Antibody Fv variants against small ribosomal subunit protein uS10

The target, uS10 from Bacteria candidate phyla: MTSKKLDYKIKLKSYDHALLDQASKEIVKVAKKSGANVSGPVPLPTRKTIYTVNRASNVDKKSREQFEIRIHKRMILVSKSTQQTMEALTRLDIAAGVEIEIKTYDN

The starting Fv: VH: EVKLQQSGAELARPGTSVKLSCKASGYDFTNYEMQWIKQRPGQGLEWIGAVVPIFDLTRFSQKFKGKATLTADKSSSTAYMQLSSLSSEDSAVYFCARDLGDIITKLRDTMGYWGQGTSVTVSA VL: DIVMTQSQKFMSTSIGDRVSITCKASQNIKNYLAWYQQKPGQSPKLLIYSATNRNTGVPDRFIGSESGTDFTLTISNMQSEDLADYFCQQGRSNPLAFGAGTKLELK

Here is the predicted structure of the unmutated complex.
């Protein structure tokens, strides 16, 4: 079947889960309106990153600070998408605090 | 680091075609739109069109429909623009530019990263 | 089609001065406005996106502002390296459009 490569996996990442959920809803809404099949959004494991820094003028090796960043993730599968689906997705206005990765599905 | 490396200068005769390339590195080529812009000597900037590599979608300024063809090779992370039926009015510097944001976020259609430009000279 | 008008083709200024470059959209473009700087023989460089936000690495002296369909790029302490062409660009609707440019010159 040479004509069915219109399936896409959309991963969303953000430090702000409210922005992430808003973005996920908009993507699902637009894809469904275009007639595509949509699965998700499915939550993915949250990535936790801890940063340790030493104060620049301090010679005491035990003096350091830690802070943490959490990266929330969602996944959306879009199948049976059409050119209308792809054009509609490119017209979305998703907040800048959300990182998007799109890959072809089932290659 | 995002880099856009454009192909070298072209000297062409009227009526022929040229194909310009823009090789991208330092980011996921498929998830960002690539824009093409024309600048004639001493003149302003003119939008030609854009390609969305993951969806293989193109859009064009009406002025350039039939003149420019935009493609993208995802495996080589390279965008191409072919200019056909060249005339002296096509003599210009042509830039590729990547959007500041990915194809879904609101920073689309703001050209954050630019190639160095390719000069095309069409001699009578 | 949206037309972007930069009414001043040339502006004379002095080092240290406050300079304002204007750009008018022929219809409402919300904040989908960018400013670019271009020096001779170089590619354009993004200065301001979304009408008011400085791009990474752009000095604080570059200030973008908007009022309706009128947009302004202000340089608040003009430096010799700021002598360049400046273009506005709308990203609201196709076709994308640039202003004709404004060239800053020394008096």
């Amino acid at each position: 079947m040479t004509s069915k490569k219109l399936d896409y996996k959309i991963k969303l990442k953000s430090y702000d889960h409210a922005l992430l959920d808003q973005a996920s809803k908009e993507i699902v809404k637009v894809a469904k309106k275009s007639g595509a099949n949509v699965s998700g959004p499915v939550p993915l494991p949250t990535r936790k990153t801890i940063y340790t820094v030493n104060r620049a003028s301090n010679v005491d090796k035990k003096s350091r600070e830690q802070f943490e960043i959490r990266i929330h993730k969602r996944m959306i599968l879009v199948s049976k998408s059409t050119q209308q689906t792809m054009e509609a997705l490119t017209r979305l206005d998703i907040a800048a605090g959300v990182e998007i990765e799109i890959k072809t599905y089932d290659n | 680091e995002v880099k856009l490396q454009q192909s070298g200068a072209e000297l062409a005769r009227p009526g022929t075609s040229v194909k310009l390339s823009c090789k991208a590195s330092g980011y996921d080529f498929t998830n960002y739109e690539m824009q093409w812009i024309k600048q004639r000597p001493g003149q302003g900037l003119e939008w030609i069109g854009a390609v969305v590599p993951i969806f293989d979608l193109t859009r064009f300024s009406q002025k350039f429909k039939g003149k420019a063809t935009l493609t993208a090779d995802k495996s080589s992370s390279t965008a191409y623009m072919q200019l056909s039926s060249l005339s002296s009015e096509d003599s210009a510097v042509y830039f590729c530019a990547r959007d500041l944001g990915d194809i879904i976020t609101k920073l689309r259609d703001t050209m954050g990263y630019w190639g160095q430009g390719t000069s095309v000279t069409v001699s009578a | 089609d949206i037309v972007m008008t930069q009414s001043q083709k040339f502006m004379s200024t002095s080092i240290g001065d406050r300079v304002s470059i204007t750009c008018k959209a022929s219809q409402n473009i919300k904040n989908y406005l960018a400013w670019y700087q271009q020096k001779p023989g170089q590619s354009p460089k993004l200065l301001i996106y979304s009408a008011t936000n400085r791009n990474t690495g752009v000095p604080d002296r570059f200030i973008g502002s908007e009022s309706g369909t009128d947009f302004t790029l202000t340089i608040s302490n003009m430096q010799s390296e700021d002598l360049a062409d400046y273009f506005c660009q709308q990203g609201r609707s196709n076709p994308l459009a640039f202003g004709a440019g404004t060239k800053l010159e020394l008096k």

The site is a largely hydrophobic patch made of strand residues (Tyr8, Ile100 to Thr104), a helix (Gln83 to Arg91) and the loop after it (Leu92 to Val98). Heavy CDR2 lies against Tyr8 and the helix, heavy CDR1 meets the strand, and heavy CDR3 spans strand, helix and loop, with light CDR1 at the edge. Binder residues carry H: or L: and are numbered sequentially along each chain; unprefixed residues are the target's. All structures and outcomes here are model predictions, untested by experiment.

Each variant is built on and compared with the running best, initially the starting Fv.

H:Phe55 to Leu is predicted to diminish binding sharply. The phenyl ring rests against Tyr8, Met86 and Thr90, whereas the leucine variant cannot be placed reliably. Leucine is still hydrophobic, so the ring's size and flat face probably matter.

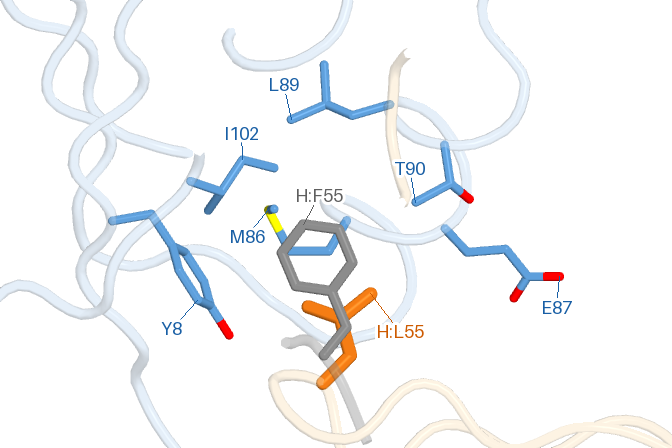
H:Phe55 to Leu near Tyr8, Met86 and Thr90, with the old side chain gray, the new one orange and target residues blue. Dashes in these pictures mark polar contacts in a single prediction; the text goes by what most predictions agree on, which may be fewer bonds.

Pairing H:Thr105 to Ser with H:Arg108 to His leaves predicted binding about the same. The threonine's contact with Ile94 fades to a graze. Arginine's hydrogen bond to the Thr90 backbone is lost, and histidine only brushes Thr90 and Arg91. H:Ile54 gains contact with Lys103, which may compensate. Neither edit is kept.

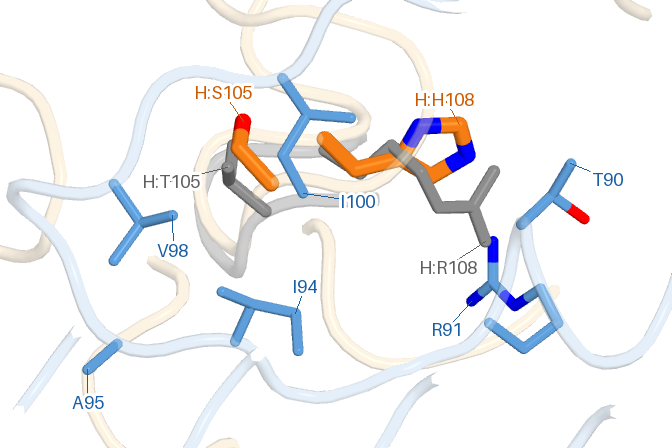
H:Thr105 to Ser and H:Arg108 to His near Thr90, Arg91 and Ile94.

With H:Arg108 to Tyr, the prediction is greatly diminished binding. No dependable pose replaces the one in which arginine reaches the Thr90 backbone. Since the histidine variant tolerates losing that hydrogen bond, tyrosine's larger rigid ring may be the difficulty.

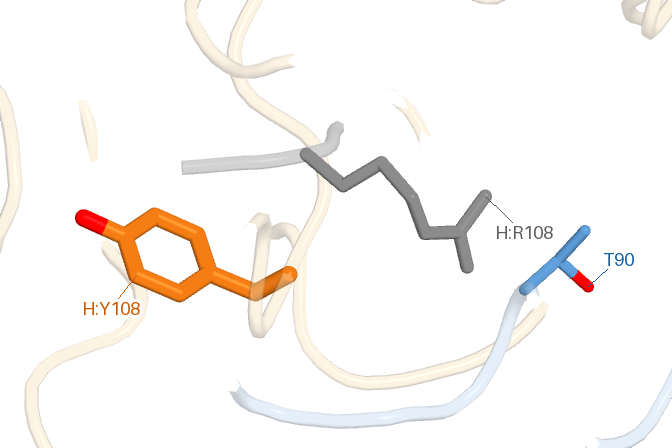
H:Arg108 to Tyr near Thr90, overlaid on the earlier pose.

H:Phe55 to Ile is predicted to diminish binding steeply, and the docking becomes uncertain. As with leucine, a branched aliphatic side chain seems unable to replace the ring against Tyr8, Met86 and Thr90.

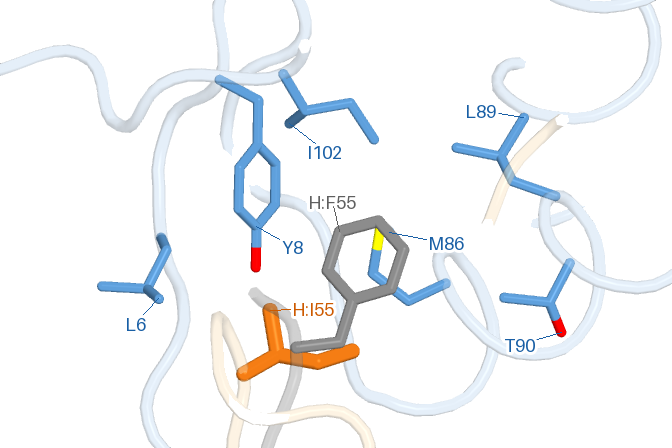
H:Phe55 to Ile near Tyr8, Met86 and Thr90.

Changing L:Tyr32 to Glu is expected to diminish binding. Tyrosine hydrogen-bonds to Asp93. The glutamate variant has no trustworthy pose, but swapping a donor for a negative charge beside an aspartate is plausibly repulsive.

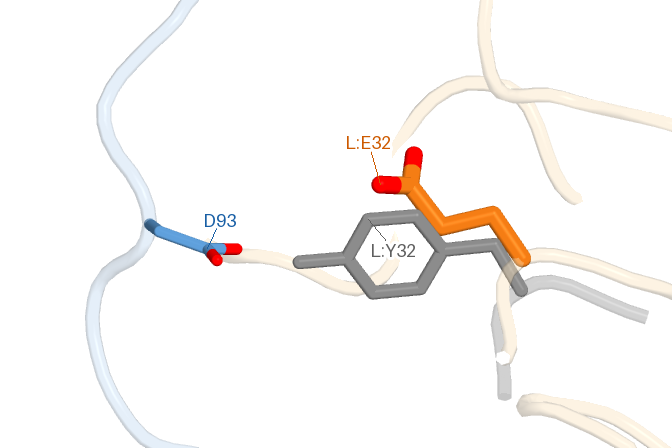
L:Tyr32 to Glu beside Asp93.

Together, H:Asn31 to Tyr and H:Arg108 to Ser are predicted to diminish binding severely. The asparagine lies against Glu101 and hydrogen-bonds to the Ile102 backbone, so both edits replace side chains that bond to the target's main chain. The new pose is unresolved, and neither edit can be singled out.

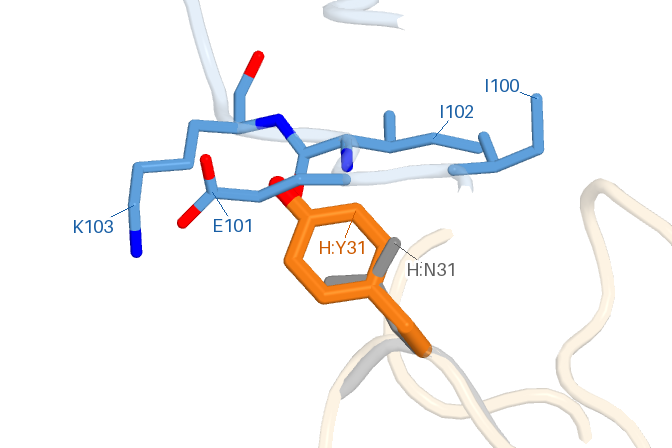
H:Asn31 to Tyr near Glu101 and Ile102, overlaid on the earlier pose.

For H:Ile103 to Phe, predicted binding is much diminished. Isoleucine sits against Ile102, while the variant finds no convincing placement. There may be too little room here for a ring.

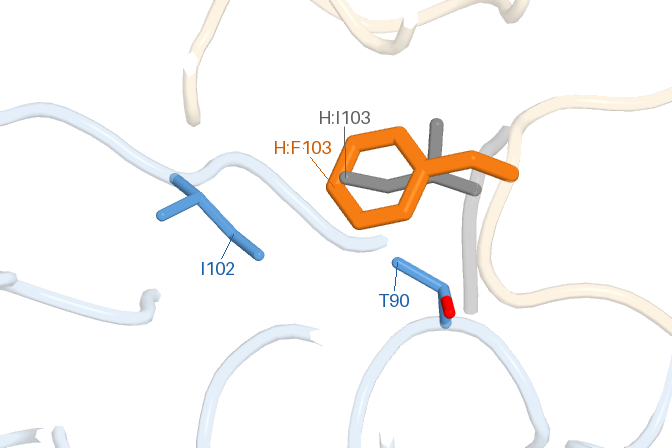
H:Ile103 to Phe near Thr90 and Ile102.

Combining H:Lys106 to His and H:Arg108 to Gln is predicted to diminish binding heavily. The lysine lies along Asp93 and forms a main-chain hydrogen bond with Ile94, and the arginine holds Thr90. Removing both positive charges near Asp93 could be costly, though the uncertain pose leaves the cause open.

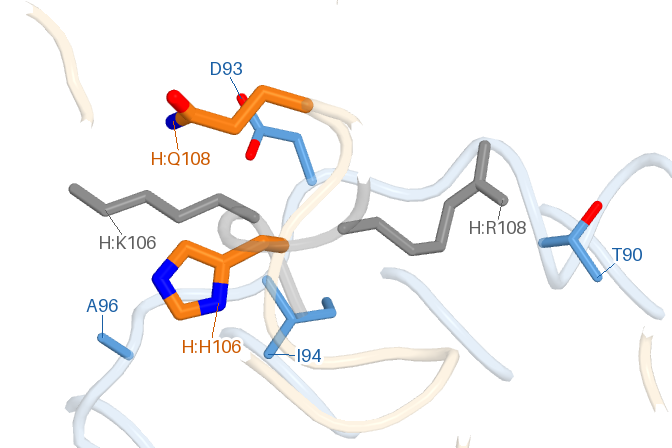
H:Lys106 to His and H:Arg108 to Gln near Thr90, Asp93 and Ile94, overlaid on the earlier pose.

L:Asn94 to Arg with L:Pro95 to Ser is predicted to boost binding greatly. Neither original residue has a lasting target contact. The new arginine just grazes Thr90 and the serine makes no steady contact, so direct contacts do not explain the gain. Losing proline might let light CDR3 settle differently, but the edits are not tested separately. Both carry forward in the new running best.

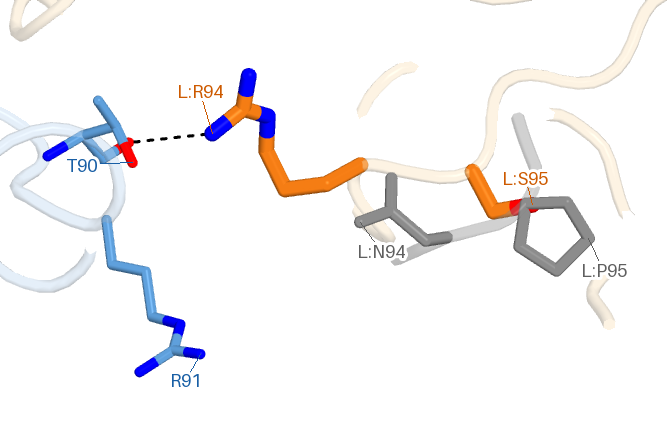
L:Asn94 to Arg and L:Pro95 to Ser near Thr90 and Arg91.

H:Ile104 to Phe plus L:Arg92 to Tyr makes little difference to predicted binding. In the running best, the isoleucine nestles among Ile27, Leu89, Ile94 and Ile100. Phenylalanine trades Ile27 and Ile94 for Leu92 and Ile102, while keeping the main-chain hydrogen bond to Ile94. H:Asp102 lets go of Ile100, and H:Ile103 of Ile102, so gains and losses may cancel. Neither residue at L:92 engages the target steadily, and the pair is set aside.

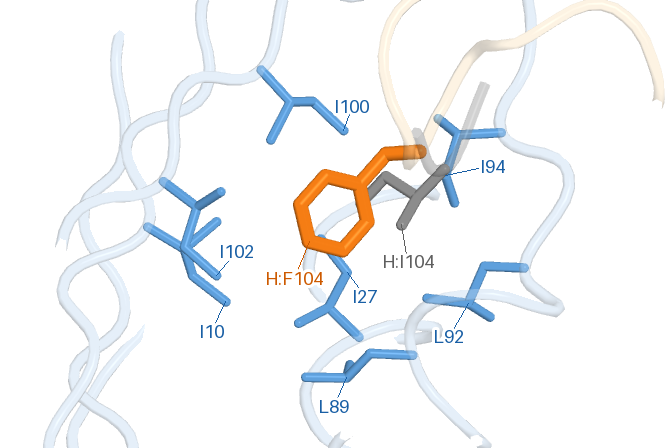
H:Ile104 to Phe among Ile27, Leu89, Leu92, Ile94, Ile100 and Ile102.

When H:Ile104 to Phe accompanies H:Leu107 to Tyr, binding is predicted to diminish. The phenyl ring again reaches Leu92 and Ile102, but tyrosine only skims Ala96, where leucine makes firm contact. H:Asn31 loses its packing against the strand and H:Asp102 its hydrogen bond to Ile100, suggesting that the added bulk unsettles neighbouring contacts.

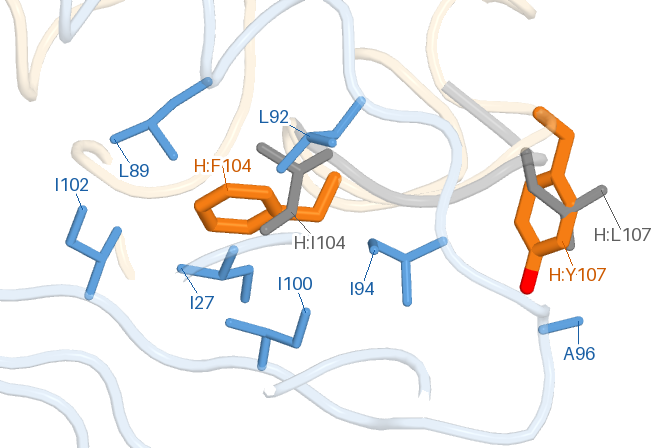
H:Ile104 to Phe and H:Leu107 to Tyr near Leu92, Ala96 and Ile102.

A predicted boost in binding follows from H:Asp102 to Pro. Aspartate lies against Ile100 and hydrogen-bonds to its backbone, whereas proline hardly reaches it, and H:Thr105 shifts from Ile94 to Ile100. Proline may stiffen the loop in a suitable shape, or spare it a charge beside a hydrophobic surface. This variant becomes the running best.

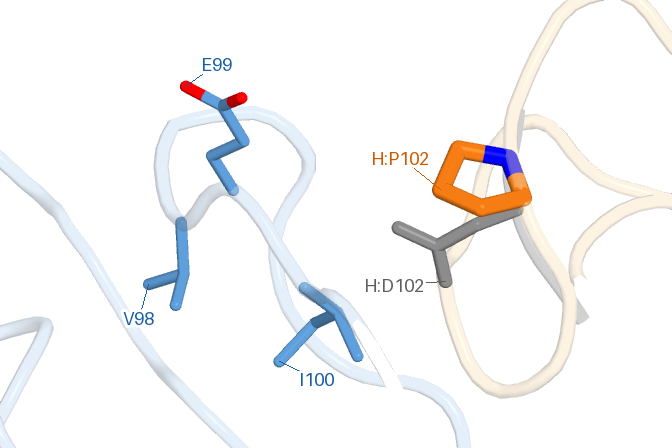
H:Asp102 to Pro near Val98, Glu99 and Ile100.

On this new background, H:Ile104 to Phe with H:Leu107 to Tyr is again predicted to diminish binding. Isoleucine now rests on Ile94 and Ile100, and phenylalanine leaves Ile94 to spread over Leu89, Thr90, Leu92, Ile100 and Ile102. Tyrosine keeps contact with Ala96, and H:Arg108 gains a hydrogen bond to the Arg91 backbone. However, H:Phe55 loses Leu89 and H:Thr105 loses Ile100, which may outweigh the additions.

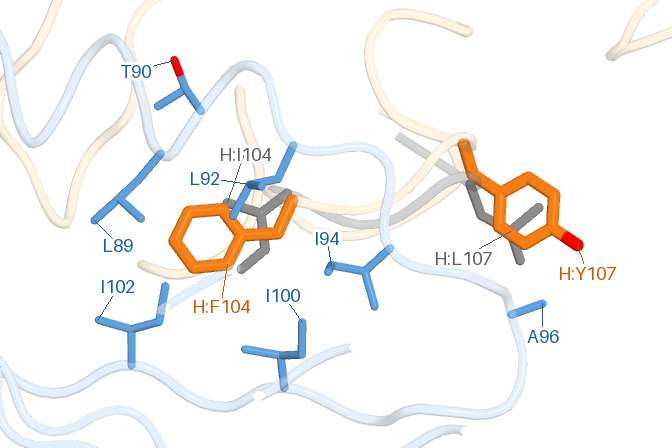
H:Ile104 to Phe and H:Leu107 to Tyr near Leu89, Ile94, Ala96 and Ile100.

H:Ile104 to Phe alone also diminishes predicted binding. The ring takes up the same contacts, and H:Phe55 and H:Thr105 suffer the same losses, so tyrosine at H:107 is not needed for that pattern. Even a new salt bridge from H:Arg108 to Asp93 does not make up the difference. The ring seems to gain its contacts at its neighbours' expense.

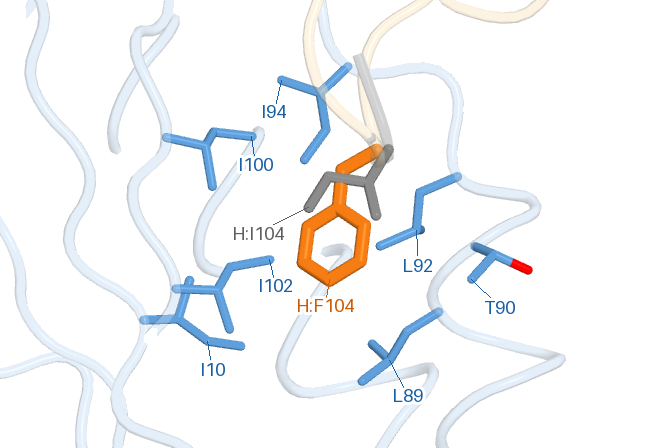
H:Ile104 to Phe among Leu89, Thr90, Leu92, Ile94, Ile100 and Ile102.

Making both H:Phe55 to Ser and H:Leu57 to Pro is predicted to diminish binding drastically. In the running best, phenylalanine covers Tyr8, Met86, Leu89, Thr90 and Ile102; serine offers only a hydrogen bond to Tyr8. Proline retains leucine's contact with Met86 but loses Gln83 and Glu87. H:Ile54 picks up Met86, Ile102 and Thr104, apparently too little to replace the hydrophobic cover lost across the pair.

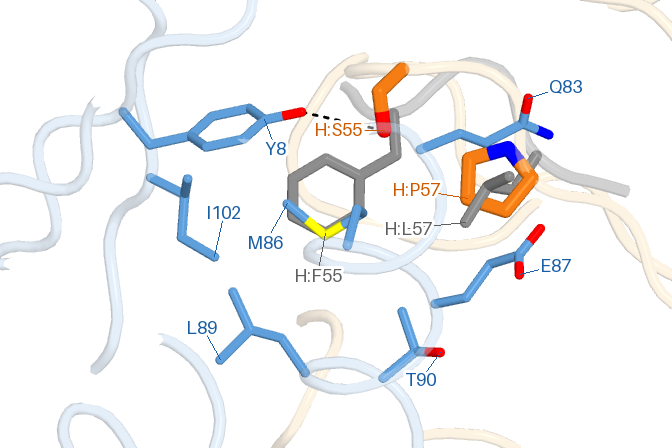
H:Phe55 to Ser and H:Leu57 to Pro near Tyr8, Gln83, Met86 and Glu87.

H:Asp56 to Gly alongside H:Ile104 to Phe is expected to diminish binding. Neither aspartate nor glycine holds a target contact. The ring again moves off Ile94 toward the helix, H:Phe55 loses Leu89, and H:Ile54 exchanges Tyr8 for Ile102, while H:Arg108 gains the salt bridge to Asp93. The outcome resembles that of phenylalanine alone, so glycine offers no evident rescue.

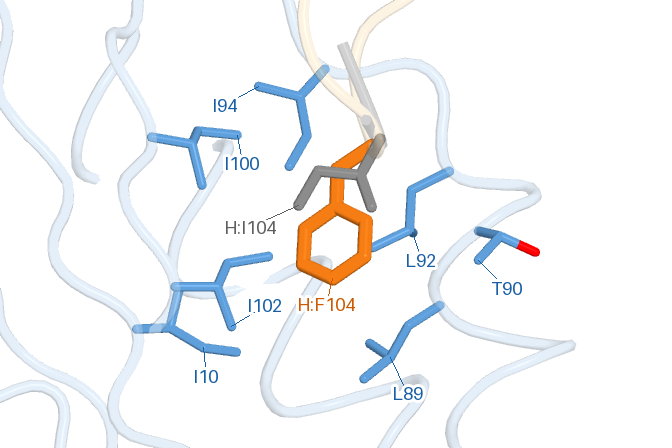
H:Ile104 to Phe near Leu89, Thr90, Ile94 and Ile100.

The best design overall carries L:Asn94 to Arg, L:Pro95 to Ser and H:Asp102 to Pro. It is predicted to bind far better than the starting Fv, with moderate confidence in the modelled interface.

Its sequence: VH: EVKLQQSGAELARPGTSVKLSCKASGYDFTNYEMQWIKQRPGQGLEWIGAVVPIFDLTRFSQKFKGKATLTADKSSSTAYMQLSSLSSEDSAVYFCARDLGPIITKLRDTMGYWGQGTSVTVSA VL: DIVMTQSQKFMSTSIGDRVSITCKASQNIKNYLAWYQQKPGQSPKLLIYSATNRNTGVPDRFIGSESGTDFTLTISNMQSEDLADYFCQQGRSRSLAFGAGTKLELK

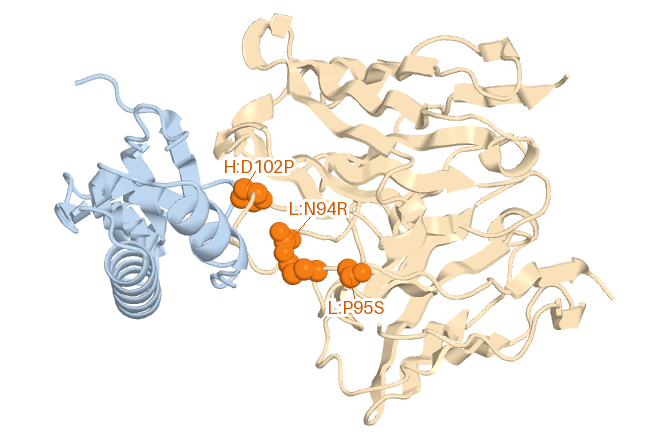
The final complex, with the target pale blue, the binder pale orange and side chains that differ from the start as orange spheres.

For this target, the predictions favor a closely fitted hydrophobic core: an aromatic ring at H:55 over Tyr8 and the helix, leucine beside it at H:57, and isoleucine at H:103 and H:104 against Ile102, Ile100 and Ile94. H:Leu107 covers Ala96. Around this core, the best design keeps hydrogen bonds from H:Asn31 and H:Arg108 to the target's backbone, from the main chain of H:104 and H:106 to Ile94, and from L:Tyr32 to Asp93. The favored edits, proline at H:102 and the arginine-serine pair at L:94 and L:95, make little direct contact and may act through loop shape. The predictions argue against losing the ring at H:55, placing an acid opposite Asp93, and introducing phenylalanine at H:103 or H:104 or tyrosine at H:108.